The target is the SUKH-3 immunity protein of a toxin-antitoxin system from Actinomycetes.

Target sequence: MMPEIAFSALHPEVVSALRAAGWAPGRKVATAAWVEPLVCEGHVVSPLAEAVLASLGGLVIQPVAGGEPRFSNGEPFSVDPLAAGAGQRELGREVETVLGGSYFPIAEWLSYSSVFLEAGGRMVACGLGWIWELGGTFEEGLELAVRAHRPLVCLHADPGLDPWP

Starting binder: MSFEFLNEESLPDAEFVEIRFGDVEIRVDREELLEKVAEADDNYKKAVILVARVIHEKYKEAGGEVNLDEIANFYKAADEFVRAVRR

The two are predicted to dock like this:
């Protein structure tokens, strides 16, 4: 069974943000130009990461306005695995060392922070010495990045940093 | 967007880098930032990340409150610095 994004589980505002970014049901793009260089430098791709990139790769997904956001974020979720991961295998190894599991870079969020997707669906963002959990599944993490509807969770802080937020 | 280099014209050779983030001003030794750029070798994103970490540290030392908008600003300020010195 191939992994699938559970579009029926996405909040309507997330679906709207996806459509505004150029997504439509059945979207499928080639992933090899992203995946091959990243695998070559040592990143380990998962079937789930492939499915996400095939559906959403290349999209720049804007956060929504309104509601009661739990944190301020005007930065897009940019599904750009090369921007997130090219030259960044060391960062990916750090995530895997701290959290366990296998992670693949899929996006940038909060400007230069890299978003990594775990083979089982956990999604995290990192770069400034924190590792933040976006969600336990891809769908949960995407919703957080778009809606900021729940607090951002800090999983790790480097020596010398306090957990934040 | 909500940051400004106070000595932008002098970035290539100034002794200090001075940046305003809203009502918080920081002053960072240019040499400290250059050490991070050197540590990153040819990796542009790593240089930006490492410089952004120093900027964040100085922002906190100056009493700044961090939020996710400021995280993006630290990266963007770092990107401007790295562009200025790698030319």

All structures and binding changes here are computed, not measured, and reflect how a structure prediction model rates each variant's interface.

## Mutant 1: position 71

The edit p.Ile71Val shortens a side chain in binder helix 3 that rests against target Leu110, Leu128, Trp132 and Trp164. Predicted binding is essentially unchanged, so the starting design stays. Valine reaches the same residues, suggesting that this hydrophobic patch tolerates a slightly smaller occupant.

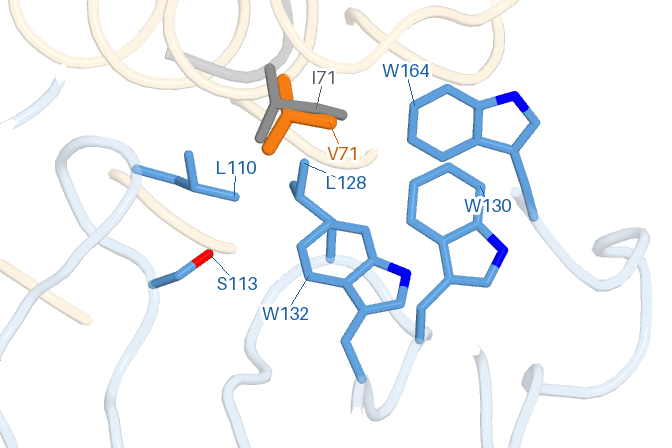
The edit p.Ile71Val near target Leu110, Leu128, Trp132 and Trp164, with the old side chain gray, the new one orange and the target blue. The close-ups each come from a single predicted structure, whose polar contacts are dashed; only those that persist from model to model count as bonds in the text.

## Mutant 2: positions 52, 74 and 75

This mutant combines p.Ala52Phe, p.Phe74Tyr and p.Tyr75Val. Binder Ala52 and Phe74 only graze target Leu128, while Tyr75 lies against target Ser111, Tyr112, Ser113 and Leu128 and hydrogen-bonds to Ser113. The mutant scores far below the starting design. Binder Phe52 packs against target Leu128 and Trp130, Tyr74 makes no lasting contact, and Val75 loses target Ser113. Removing the tyrosine may be costly, but no edit is isolated.

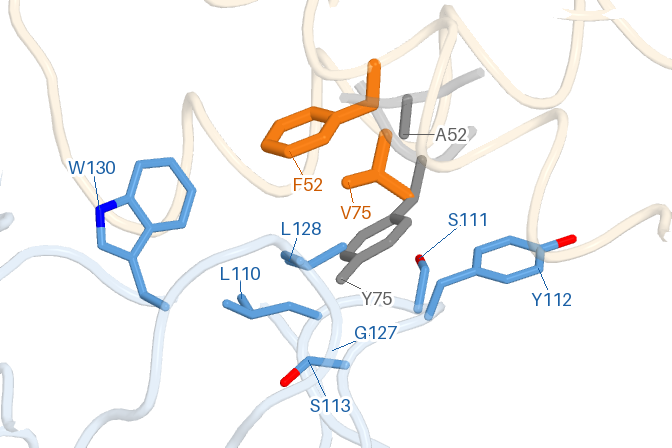
The edits p.Tyr75Val and p.Ala52Phe near target Tyr112, Ser113, Leu128 and Trp130.

## Mutant 3: position 49

In binder helix 2, p.Ile49Gln replaces a residue that only brushes target Gln88, Tyr112, Gly127 and Leu128. The edit is predicted to strengthen binding, and this mutant becomes the best design so far. Glutamine hydrogen-bonds to target Gln88 and the Tyr112 backbone. Its amide probably satisfies polar groups that isoleucine cannot, outweighing hydrogen bonds lost by binder Asn43 and Arg53.

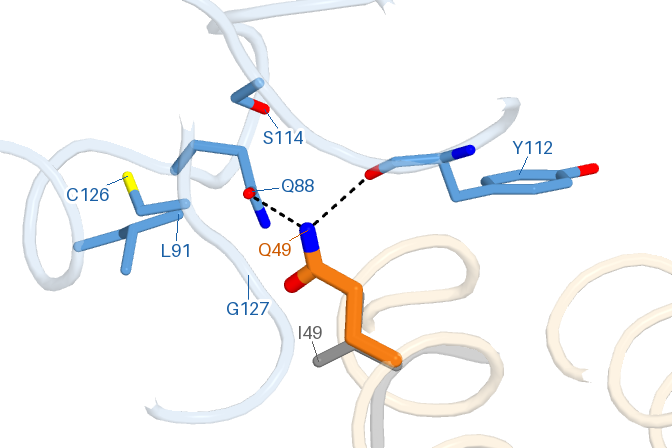
The edit p.Ile49Gln near target Gln88, Tyr112 and Gly127.

## Mutant 4: position 79

Asp79, in binder helix 3, packs against and hydrogen-bonds to target Tyr112. With p.Asp79Pro, the design is predicted to bind much worse. Proline keeps the packing but loses the bond, and binder Tyr75 loses its bond to target Ser113. Lacking a backbone amide hydrogen, proline may also distort the helix.

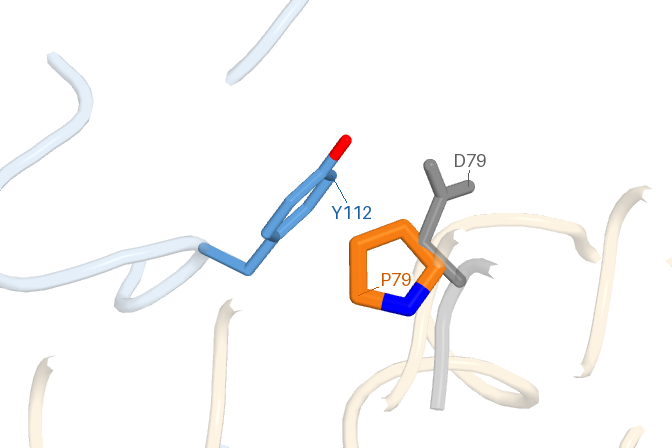
The edit p.Asp79Pro beside target Tyr112.

## Mutant 5: position 45

The edit p.Lys45Tyr falls in binder helix 2. The lysine forms a salt bridge with target Glu108, hydrogen-bonds to Ser114 and the Ala83 and Tyr112 backbones, and packs against Gln88 and Tyr112. Predicted binding weakens sharply. Tyrosine merely leans on target Ala83 and Tyr112, probably because a neutral ring cannot replace a charged amine among these oxygen atoms.

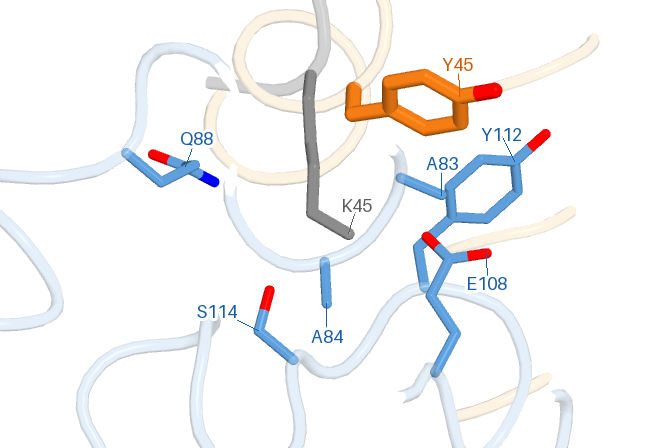
The edit p.Lys45Tyr near target Ala83, Glu108, Tyr112 and Ser114.

## Mutant 6: position 68

Leu68, in binder helix 3, sits against target Phe71, Leu110, Leu152 and Trp164. The p.Leu68Ile mutant scores level with the best design so far and is not adopted. Isoleucine retains those partners and adds target Ser72 and Asn73, so the exact side-chain shape seems to matter little.

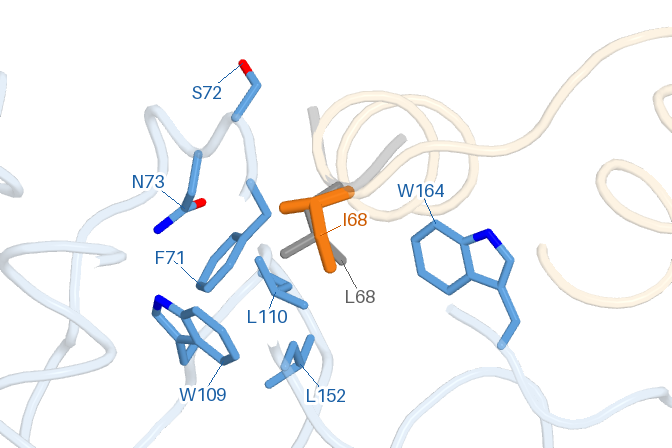
The edit p.Leu68Ile near target Phe71, Leu110, Leu152 and Trp164.

## Mutant 7: positions 45, 71 and 75

Here p.Lys45Gln joins p.Ile71Phe and p.Tyr75Ile. Binder Lys45 pairs with target Glu108, Ile71 touches target Leu128, Trp132 and Trp164, and Tyr75 bonds to target Ser113. By the model, this mutant is far less likely to bind. Binder Phe71 adds target Trp130, but Gln45 contacts only target Tyr112, and Ile75 loses target Leu110 and Ser113. The missing salt bridge and hydrogen bonds are plausible causes, though their shares are unknown.

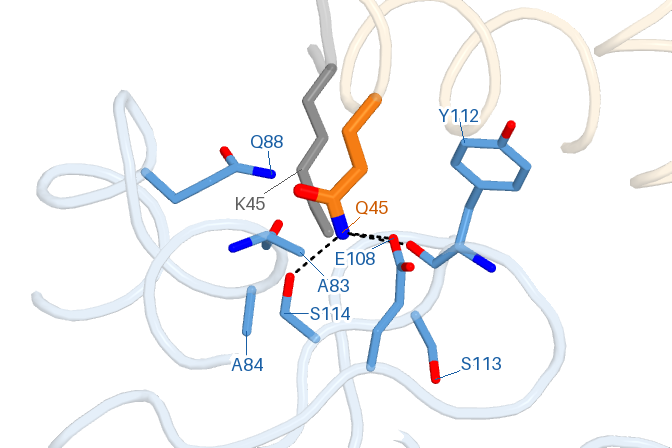
The edit p.Lys45Gln near target Glu108, Tyr112 and Ser114.

## Mutant 8: positions 49, 66 and 68

The edits are p.Gln49Trp, p.Val66Ser and p.Leu68Ile. Binder Gln49 bonds to target Gln88 and the Tyr112 backbone, while Val66, in a loop, and Leu68 both touch target Trp164. The combination underperforms in silico. Tryptophan keeps the backbone bond and packs against target Gln88, Leu91, Ser114 and Gly127, but loses the Gln88 bond. Serine scarcely reaches target Trp164, which isoleucine still touches. Since p.Leu68Ile alone is neutral, the other edits are likelier causes.

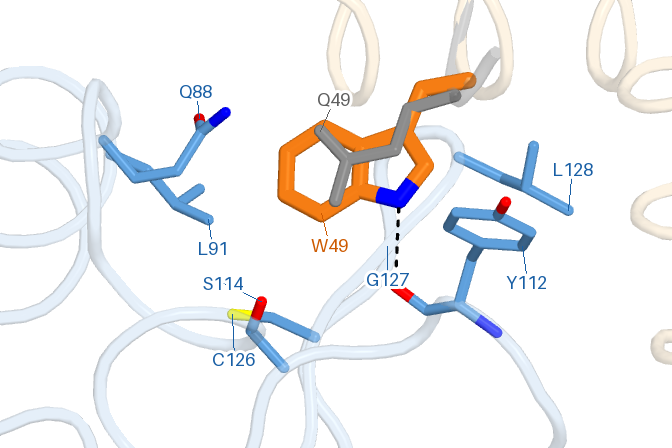
The edit p.Gln49Trp near target Gln88, Leu91, Tyr112 and Ser114.

## Mutant 9: position 53

Arg53, in binder helix 2, packs against target Leu128 and forms a salt bridge with Asp158. The edit p.Arg53Leu is predicted to weaken binding. Leucine preserves only the packing, which suggests that arginine's charged tip contributes alongside its hydrocarbon stem.

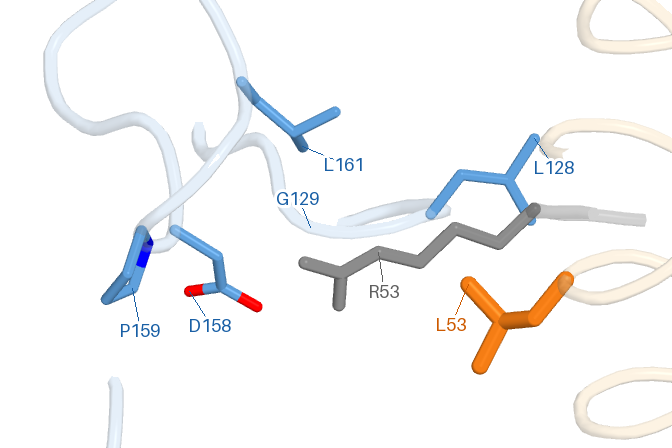
The edit p.Arg53Leu near target Leu128 and Asp158.

## Mutant 10: positions 1, 75 and 79

This mutant carries p.Met1Glu, p.Tyr75Ala and p.Asp79Phe. Binder Met1 has no stable target contact, whereas Tyr75 spans target Leu110 to Ser113 plus Leu128, and Asp79 bonds to target Tyr112. It scores far below the best design so far. Binder Glu1 also stays clear, while Ala75 and Phe79 touch only target Tyr112. Lost packing and hydrogen bonds to target Ser113 and Tyr112 probably account for the drop.

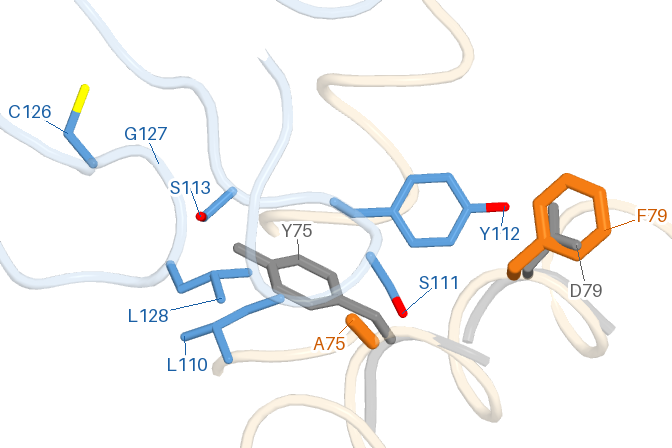
The edits p.Tyr75Ala and p.Asp79Phe near target Tyr112, Ser113 and Leu128.

## Mutant 11: position 68

The edit p.Leu68Gly removes the binder side chain lying against target Phe71, Leu110, Leu152 and Trp164. Predicted binding holds about steady, and leucine is retained. Glycine only skims target Ser72 and Trp164, so the contacts do not explain this tolerance. Apparently, a well-packed residue can be dispensable.

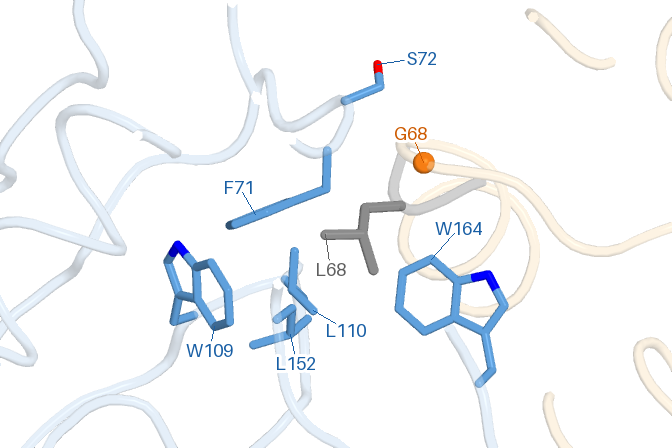
The edit p.Leu68Gly near target Phe71, Leu110, Leu152 and Trp164.

## Mutant 12: positions 12, 56 and 58

The edits p.Pro12Gly, p.His56Tyr and p.Lys58Gln come together. His56, in binder helix 2, rests on target Trp130, while binder Pro12 and Lys58 make no lasting contact. The mutant outperforms in silico and becomes the best design so far, carrying all three edits forward. Binder Tyr56 still meets target Trp130, and the others remain off the interface. A larger aromatic ring may suit the tryptophan, but the contacts reveal no cause, and no edit can be credited alone.

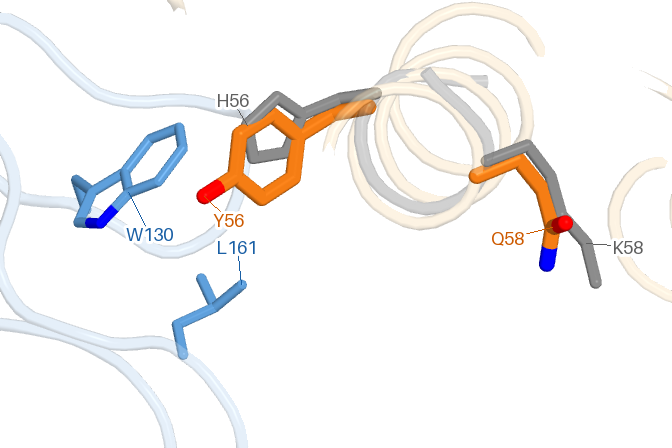
The edits p.His56Tyr and p.Lys58Gln, with target Trp130 and Leu161.

## Mutant 13: positions 44, 57 and 66

Next come p.Tyr44His, p.Glu57Leu and p.Val66Leu. Binder Tyr44 grazes target Tyr112, Glu57 has no stable contact, and Val66 touches target Trp164. The mutant is predicted to bind worse. Histidine packs against target Tyr112, and binder Leu57 brushes target Gly160 and Leu161. Binder Leu66 adds target Trp130 and a backbone bond to Trp164. However, binder Ile71 loses target Leu110 and Trp164, so the new contacts may come at the expense of existing packing.

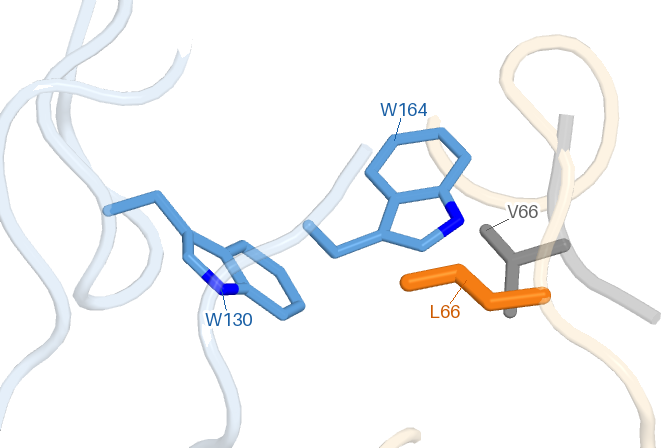
The edit p.Val66Leu beside target Trp130 and Trp164.

## Mutant 14: position 45

The edit p.Lys45Arg keeps the positive charge of the binder residue that engages target Ala83, Gln88, Glu108, Tyr112 and Ser114. The model rates binding much less likely. Arginine retains the salt bridge to target Glu108 and the Ala83 backbone bond, but loses Ser114 and Gln88. Charge alone seems insufficient: the broad guanidinium group probably fits less well than lysine's compact amine.

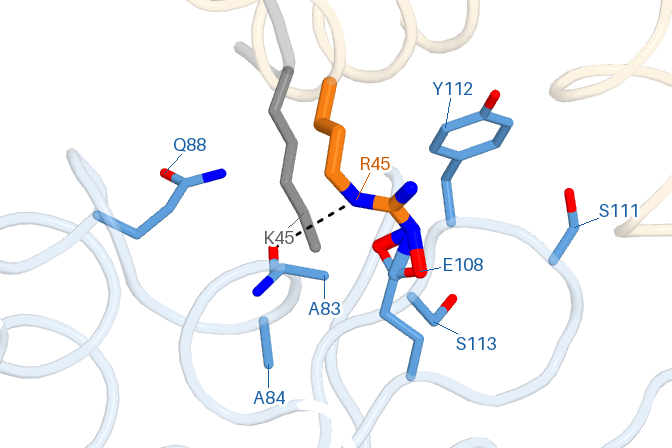
The edit p.Lys45Arg near target Ala83, Gln88, Glu108 and Tyr112.

## Mutant 15: position 45

The edit p.Lys45Tyr returns, now in the binder carrying Tyr56, replacing the lysine bonded to target Ala83, Glu108 and Ser114. It is again predicted to weaken binding greatly. Tyrosine only packs against target Ala83 and Tyr112, and binder Asn43, Lys46 and Gln49 lose polar contacts too. The lysine may therefore help position its neighbors.

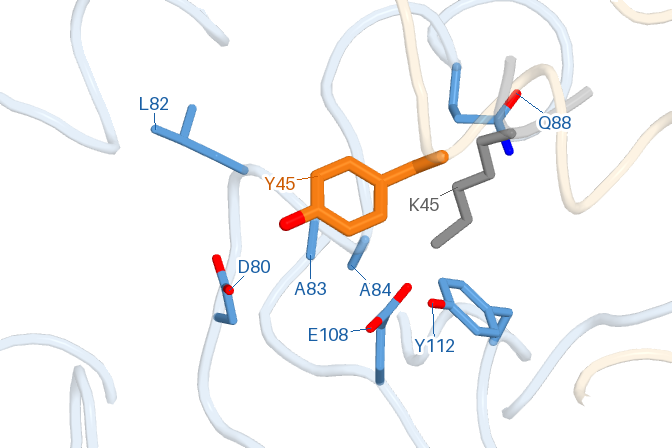
The edit p.Lys45Tyr near target Ala83, Gln88, Glu108 and Tyr112.

## What the target wants

The overall best is mutant 12, which carries p.Pro12Gly, p.Ile49Gln, p.His56Tyr and p.Lys58Gln. It is predicted to bind far better than the starting design, with a confidently modelled interface.

Final binder: MSFEFLNEESLGDAEFVEIRFGDVEIRVDREELLEKVAEADDNYKKAVQLVARVIYEQYKEAGGEVNLDEIANFYKAADEFVRAVRR

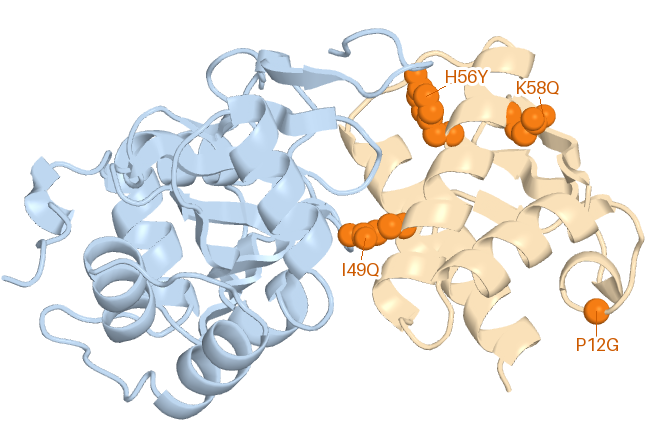
The final complex, with the target pale blue, the binder pale orange and side chains that differ from the start as orange spheres.

In binder helix 2, the predictions favor precisely fitted polar side chains: Lys45 for target Glu108 and Ser114, Gln49 for target Gln88 and the Tyr112 backbone, and Arg53 for target Asp158. An aromatic residue at binder position 56 plausibly suits target Trp130.

In helix 3, they favor keeping Tyr75 and Asp79 to pack and hydrogen-bond around target Tyr112 and Ser113, although Tyr75 is only ever changed alongside other residues. Binder position 71 accepts either isoleucine or valine against the target's hydrophobic patch, and position 68 tolerates even glycine.

The predictions argue against replacing binder Lys45, even with arginine, placing proline at position 79, or trading the interface's hydrogen bonds and salt bridges for hydrophobic contact alone.